# A nanobody interface on a Methanobrevibacter HEPN domain

An asparagine on one helix of the target, a HEPN domain protein from Methanobrevibacter, is contacted by three consecutive CDR2 residues of the starting binder, a 113-residue nanobody. All structures and effects described here come from computation, and none is measured by experiment.

Target sequence: MGFDWNKFYDVGIFLLDYSDKEEYQRSGIGRLYYACFGESRLYYEKAFLSVLPSKDSHSILIATLENSIYEEEQELGEYLHKLRNSRNRADYGVKLKRYDVNNSRNNAKLILKLLDEFYRNPVRPI

Starting nanobody: EVQLVESGGGVVQPGGSLRLSCVASRIDVSSVSMAWYRQTPGNQRDWLATIYKNGRTLYADSVKGRFTVSRDNAKNTVYLQMNSLRPEDTALYYCRDLGYGYWGQGTLVTVSS

The two are predicted to dock like this:
Amino acid sequence: MGFDWNKFYDVGIFLLDYSDKEEYQRSGIGRLYYACFGESRLYYEKAFLSVLPSKDSHSILIATLENSIYEEEQELGEYLHKLRNSRNRADYGVKLKRYDVNNSRNNAKLILKLLDEFYRNPVRPI
Amino acid sequence: EVQLVESGGGVVQPGGSLRLSCVASRIDVSSVSMAWYRQTPGNQRDWLATIYKNGRTLYADSVKGRFTVSRDNAKNTVYLQMNSLRPEDTALYYCRDLGYGYWGQGTLVTVSS
């Protein structure tokens, strides 16, 4: 039994709500992304019966989902891609925009909702 | 049902080249993402390269710069061009359809002096 990546979601929301200072906002976005990446990686490994390589795992996961034949996986990949872009701006960008914070909240919530739905109603046939 | 048939494996000296083919039937290789994996005894299959539905390619770090994945839609075939082969590339090589999840039977590559 591994780490519950949903706990990073809780930490991310806490940081975003705790302070409007950029260090909290940037760190919160980072936690939201890693929560979603971790849970999406677990979905990938189960659904594709394959382990992601340790390097470039983020790009491979996103590209694979975005190019799925299933619209549900495409949607997951698209939102994960958007959230990764917000995380990259939060980690490396000179300025953090309010829409990055708002989009990160919304995208992270949607990603985790989609994954919960996938567990209840599998996208891929058995 | 989808069928994937790999070919082109064989014995080659270090530094040599091989081209693997994966011929698909009952699926268009352009309508799904296609990937190559390899496996050594006692280990999981390792991802090597993907050619995505949209034509983008990605490679595992261990083969980047040496291996090239491509496809020929008219022949319904995916290729893995392997250059600068090393003894650690010795493995059973599989193609896989990432849409429906079908595997080929594999083709053996042995890199030996």
């Amino acid at each position: 039994m591994g780490f519950d990546w949903n706990k990073f979601y809780d930490v991310g929301i806490f940081l975003l709500d705790y302070s409007d200072k950029e260090e909290y906002q940037r760190s919160g976005i980072g936690r939201l992304y890693y929560a979603c990446f971790g849970e999406s990686r677990l979905y990938y490994e189960k659904a594709f019966l394959s382990v992601l390589p340790s390097k470039d795992s983020h790009s491979i996961l996103i590209a694979t989902l975005e190019n799925s034949i299933y619209e549900e996986e495409q949607e997951l990949g698209e939102y994960l891609h958007k959230l990764r872009n917000s995380r990259n701006r939060a980690d490396y960008g000179v300025k953090l925009k309010r829409y990055d914070v708002n989009n990160s909240r919304n995208n992270a919530k949607l990603i985790l909702k989609l994954l919960d739905e996938f567990y209840r109603n599998p996208v891929r046939p058995i | 049902e989808v069928q994937l048939v790999e070919s082109g494996g064989g014995v080659v000296q270090p530094g040599g080249s091989l081209r693997l083919s994966c011929v698909a039937s009952r699926i268009d290789v352009s309508s799904v993402s296609m990937a190559w994996y390899r496996q050594t005894p006692g280990n999981q299959r390792d991802w090597l390269a993907t050619i995505y539905k949209n034509g983008r390619t990605l490679y595992a770090d261990s083969v980047k710069g040496r291996f090239t994945v491509s496809r020929d839609n008219a022949k319904n075939t995916v290729y893995l061009q392997m250059n600068s082969l090393r003894p650690e590339d010795t493995a059973l090589y599989y193609c896989r359809d990432l849409g429906y999840g079908y595997w080929g039977q594999g083709t053996l590559v042995t890199v030996s002096s």

Numbering is sequential along each chain and follows no antibody scheme. The asparagine is target N67, which shares a helix with I60, A63 and T64. The binder's CDR3 reaches target F48, I69 and R124, while its framework meets target P53, K55 and D56. All edits are in the binder. Each variant is built on and compared with the parent sequence, the best design up to that point.

## CDR1 and CDR2 at the target helix

If D28T+V32Y+R56G is made, the binder is predicted to bind the target less well. In the parent sequence, CDR1 residue D28 has no stable contact, V32 grazes target I69, and CDR2 residue R56 grazes target A63. The variant cannot be placed reliably on the target. Such marginal contacts do not explain the result, and the edits are dropped.

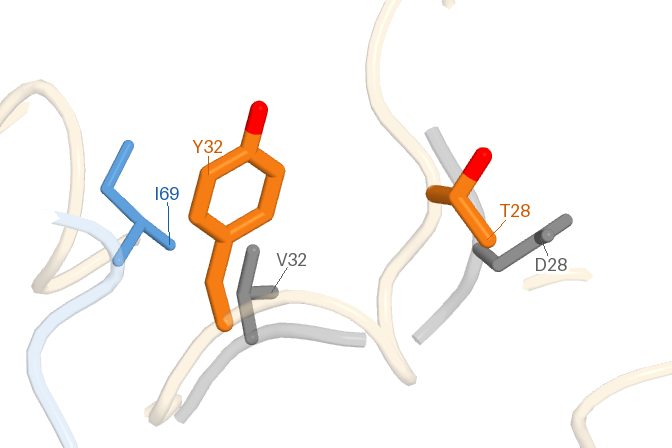
V32Y and D28T near target I69, with old side chains in gray, new ones in orange and target residues in blue. Dashes in these pictures mark polar contacts in a single prediction; the description keeps to bonds found in a majority of the models.

The D28E+N54S variant, modelled in complex with the target, is seemingly a weaker binder. It has no well-defined binding mode. Of the two original residues, only N54 in CDR2 engages the target, through a backbone hydrogen bond to N67. That makes N54S the likelier cause, although this pair cannot establish it.

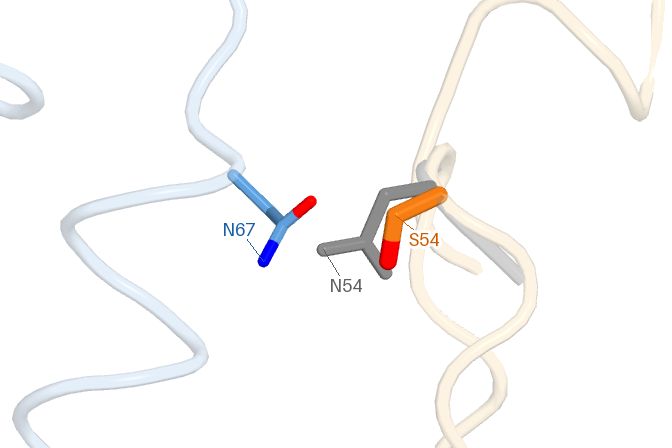
N54S beside target N67, laid onto the parent's pose.

From what the model says, Y52F+N54S likely diminishes binding. Binder Y52, in CDR2, lies against target A63, T64 and N67 and hydrogen-bonds to T64. Phenylalanine keeps the ring but lacks the hydroxyl. The variant's placement is uncertain, and the effect of the hydroxyl cannot be separated from that of N54S.

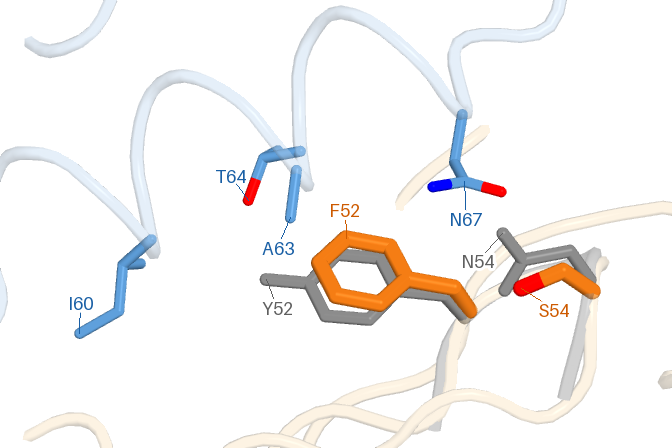
Y52F+N54S with target I60, A63, T64 and N67, laid onto the parent's pose.

K53Q+Y100L, when placed in the parent sequence, shifts predicted binding unfavorably. Binder K53 in CDR2 rests on target N67 and hydrogen-bonds to the backbone of S68, while Y100 in CDR3 covers target I69. Glutamine removes the positive charge and leucine the aromatic ring. Either loss could underlie the poorly defined complex.

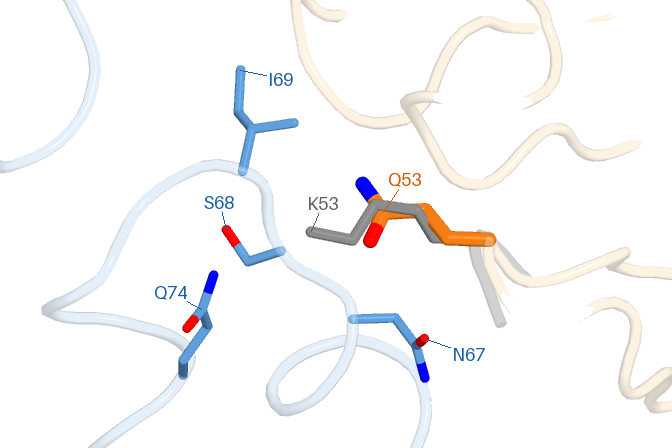
K53Q near target N67, S68, I69 and Q74, laid onto the parent's pose.

The Y52I variant is set against the parent sequence, and its computed binding is inferior. No dependable pose emerges. Isoleucine gives up the ring and the hydrogen bond to target T64, and it branches right beside the backbone. That shape may sit poorly against target A63, T64 and N67, though the variant does not show which difference matters.

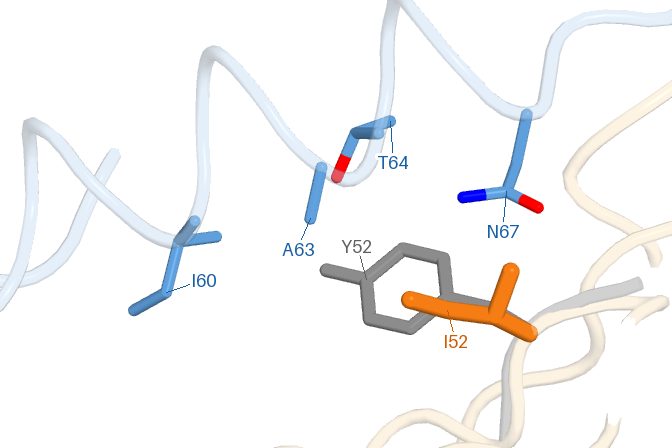
Y52I with target I60, A63, T64 and N67, laid onto the parent's pose.

## The contacts at target F48 and N67

If R96I is made, the binder is expected to bind the target less well. Binder R96, in CDR3, hydrogen-bonds to the backbone of target F48. Isoleucine is shorter and has no side-chain donor, so losing this link plausibly explains why the model no longer settles on a pose.

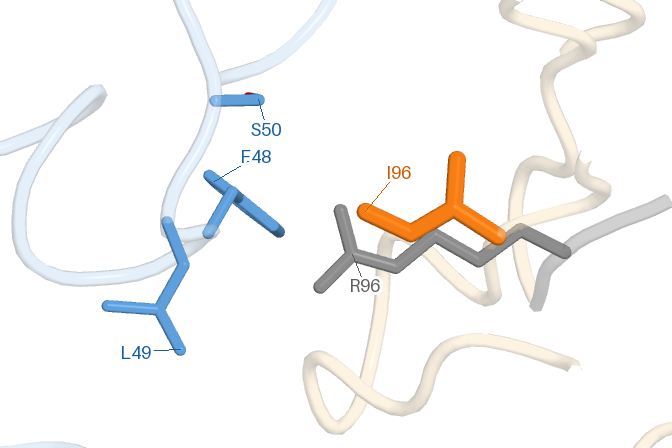
R96I near target F48, L49 and S50.

The N54S variant, modelled with the target, appears to be a weaker binder. Its position on the target is unresolved. Serine could in principle make the same backbone hydrogen bond to target N67, so the contact alone does not explain this. Asparagine often stabilizes tight turns and may hold CDR2 in shape. This edit could by itself account for the two earlier variants that contain it.

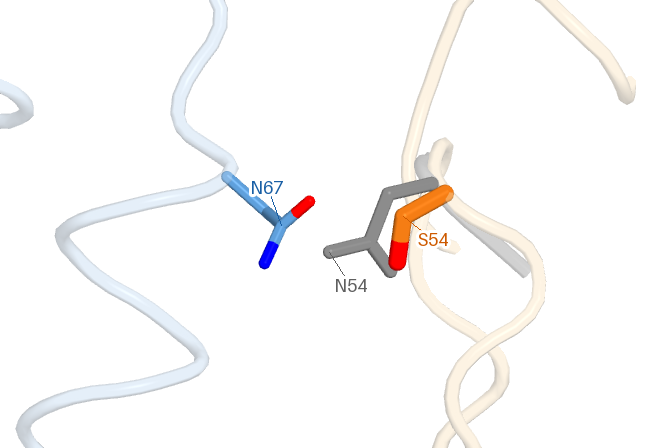
N54S alone beside target N67, laid onto the parent's pose.

According to the model, D28E+S30R+N54S likely diminishes binding. Neither D28 nor S30 in CDR1 has a persistent target contact, and the variant again lacks a reliable pose. The CDR1 edits do not rescue N54S, and their own effects remain unknown.

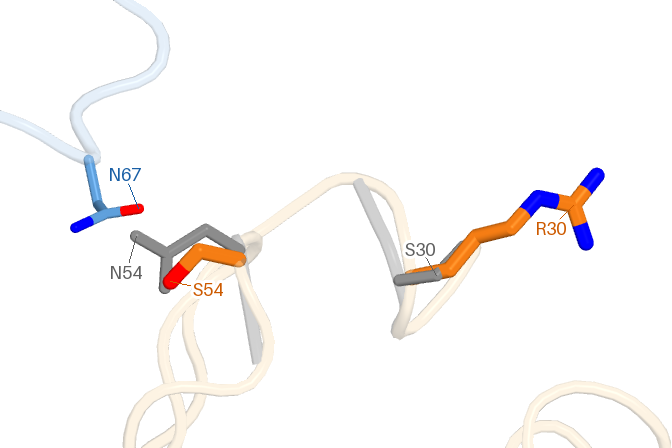
N54S and S30R with target N67, laid onto the parent's pose.

S33Y+Y52R, introduced into the parent sequence, shifts computed binding unfavorably. Binder S33 in CDR1 only brushes target N67, and tyrosine adds considerable bulk there. Arginine at 52 puts a charge against the uncharged face formed by target A63, T64 and N67. Either could disturb the fit, but the complex is too uncertain to tell. The starting design remains the parent sequence.

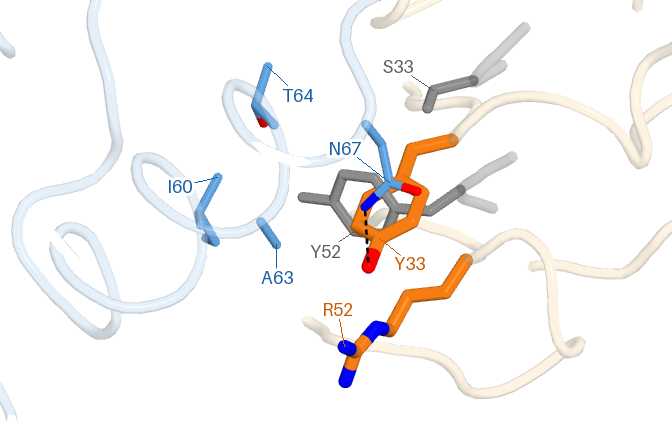
Y52R and S33Y near target I60, A63, T64 and N67.

## CDR2 between target I60 and I69

Set against the parent sequence, the K53R variant shows superior predicted binding. Arginine retains lysine's contact with target N67 and its hydrogen bond to the S68 backbone, and it also lies against S68 and I69. The broad, flat guanidinium group probably covers more of this loop while preserving the charge. K53R is carried forward.

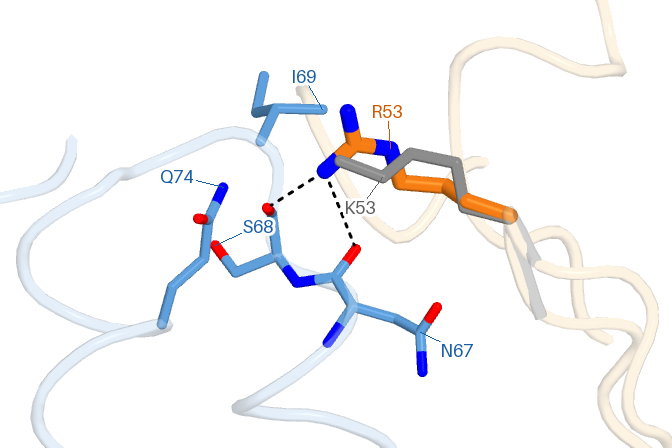
K53R with target N67, S68, I69 and Q74.

If R56T+L58F+L98V is made, the binder is predicted to bind the target better. In CDR2, T56 gives up arginine's slight contact with target A63, while F58 extends leucine's contact with target I60 to D56 and S59. In CDR3, V98 rests against target F48, whereas L98 made a backbone hydrogen bond to target R124. Elsewhere, binder Y37 gains a hydrogen bond to target S50, and binder Y52 gains one to the target I60 backbone. Wider packing is a plausible reason, but no single edit can be credited. All three enter the parent sequence.

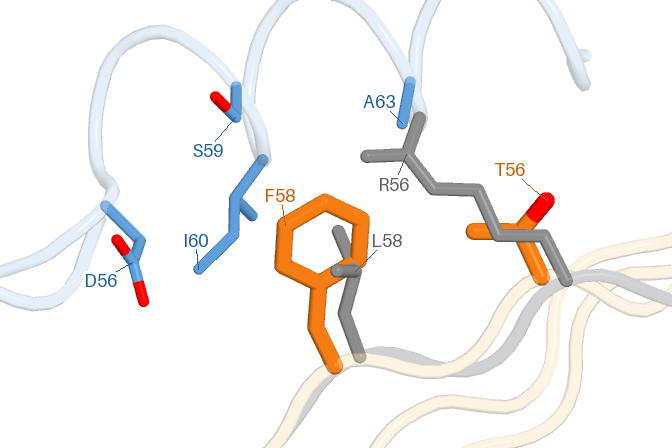
L58F and R56T near target D56, S59, I60 and A63.

The Y52F+R53K+F58L variant, modelled in complex with the target, is seemingly a much weaker binder. Removing the hydroxyl at 52 threatens the hydrogen bonds to target I60 and T64. The two reversions restore side chains that previously covered less of the target around S68, D56 and S59. The model finds no convincing arrangement, and the losses may compound.

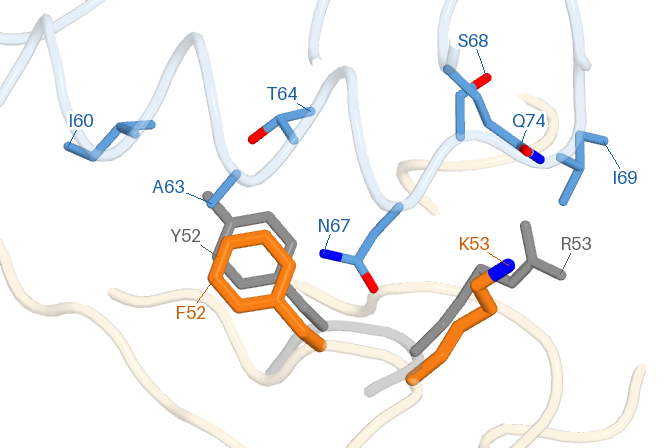
Y52F and R53K with target I60, A63, T64, N67 and S68.

From what the model says, R53S+N54L likely diminishes binding sharply. Serine is probably too short to reproduce arginine's packing on target N67 and S68 or its hydrogen bond to S68. Leucine replaces the asparagine whose backbone binds target N67. With no trustworthy pose, the two contributions cannot be separated.

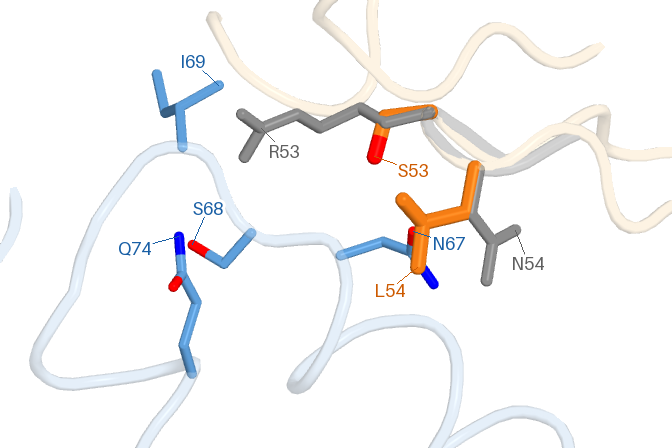
R53S+N54L near target N67, S68, I69 and Q74, laid onto the parent's pose.

R53K, when placed in the parent sequence, shifts predicted binding unfavorably. Lysine still touches target N67 and hydrogen-bonds to the S68 backbone, but arginine's packing against S68 is lost. Because the charge and hydrogen bond persist, arginine's advantage seems to lie in the surface it covers. R53 is retained.

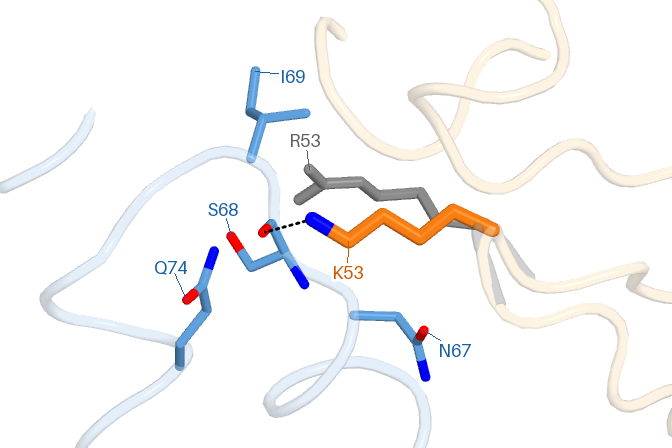
R53K with target N67, S68, I69 and Q74.

## CDR3 and the surface around target F48 and S68

The G99V variant is compared with the parent sequence, and its computed binding is far inferior. Binder G99, in CDR3, makes a backbone hydrogen bond to target R124. Valine adds bulk and restricts backbone angles, either of which could prevent this close approach. No clear binding mode remains.

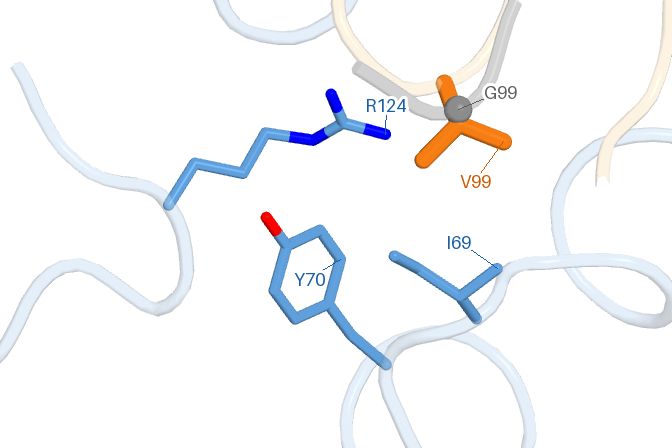
G99V near target I69, Y70 and R124.

If R53I is made, the binder is expected to bind the target much less well. The variant cannot be docked with confidence. Isoleucine offers hydrophobic surface but lacks arginine's reach, its charge and a side-chain donor for the target S68 backbone. Packing alone therefore seems insufficient here.

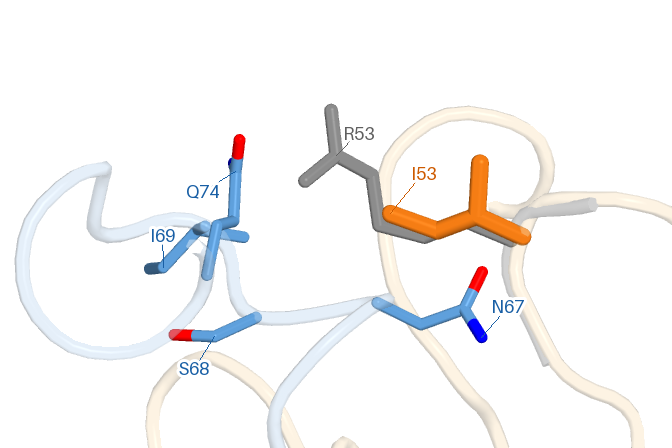
R53I near target N67, S68, I69 and Q74, laid onto the parent's pose.

The S33L+Y52L variant, modelled in complex with the target, is seemingly a stronger binder. Binder L33 lies against target F48, whereas serine only skimmed target N67. Binder L52 keeps the contacts with target A63, T64 and N67 but loses tyrosine's hydrogen bonds to I60 and T64.

The pose also shifts. Framework residue Y37 trades its hydrogen bond to target S50 for bonds to the backbones of F48 and L49, and it settles against L49. Binder W47 leaves target I60, and binder R53 no longer rests on target N67. The better-covered F48 and L49 surface may outweigh these losses, so the tyrosine's hydrogen bonds appear dispensable in this setting. Neither edit is tested alone, and both are carried forward.

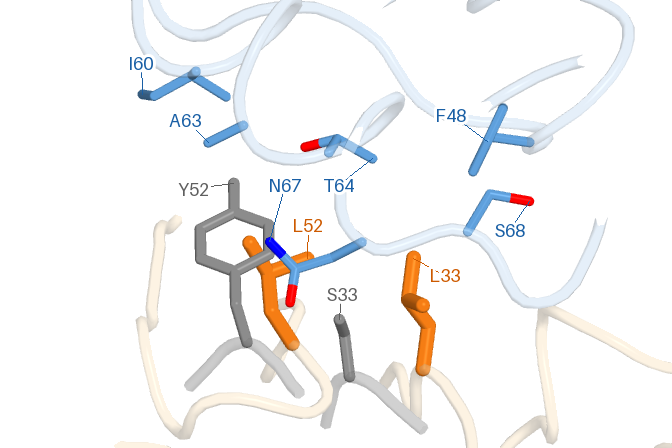
Y52L and S33L with target F48, I60, A63, T64 and N67.

According to the model, Y59L+R96I likely diminishes binding greatly. Binder Y59 in CDR2 has only a glancing contact with target P53, while R96 now both hydrogen-bonds to the target F48 backbone and lies along L49. The variant has no stable placement. R96I is the likelier cause, given its earlier result alone, but Y59L may contribute. The parent sequence is unchanged.

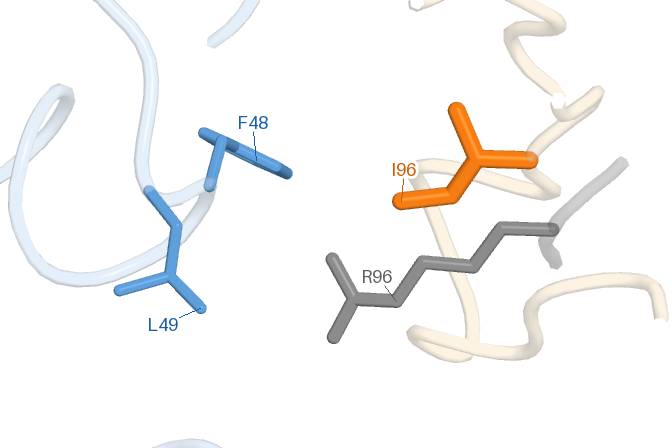
R96I beside target F48 and L49.

## The assembled interface

The best design carries S33L+Y52L+K53R+R56T+L58F+L98V. Its predicted binding is far better than that of the starting nanobody, and its interface is modelled with confidence.

Final nanobody: EVQLVESGGGVVQPGGSLRLSCVASRIDVSSVLMAWYRQTPGNQRDWLATILRNGTTFYADSVKGRFTVSRDNAKNTVYLQMNSLRPEDTALYYCRDVGYGYWGQGTLVTVSS

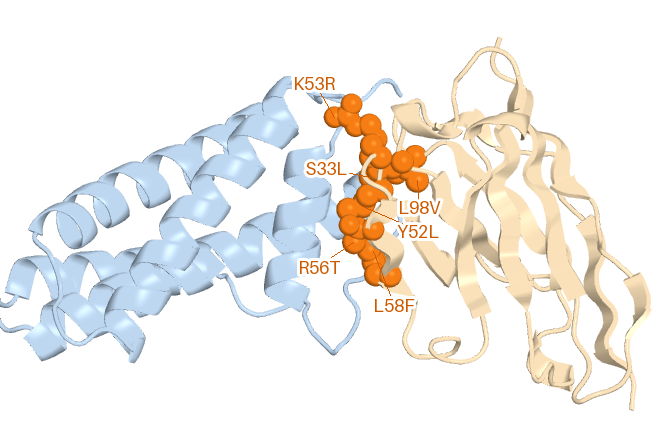
The whole final complex, with the target in pale blue, the binder in pale orange and side chains that differ from the start as orange spheres.

## What the target asks of a binder

Around target F48 and L49, the predictions favor nonpolar packing together with donors for the backbone. Binder L33 and V98 cover F48, while Y37 and R96 supply hydrogen bonds and lie along L49.

On the target helix, they favor leucine at binder position 52 against A63, T64 and N67, at least when paired with L33. Binder F58 covers target P53 and I60, although its benefit is seen only alongside other edits. In the framework, W47 rests on target S50, V51 and P53, and D61 hydrogen-bonds to target S54.

The clearest preference is for arginine at binder position 53, which hydrogen-bonds to the target N67 and S68 backbones and contacts I69. In CDR3, the backbones of V98 and G99 bond to target R124, G99 also reaches target Y70, and Y100 covers target I69.

The predictions disfavor isoleucine at binder positions 52, 53 and 96, lysine in place of R53, and valine in place of G99. They also favor keeping binder N54, possibly for loop shape, even though it is not among the main contacts of the final complex.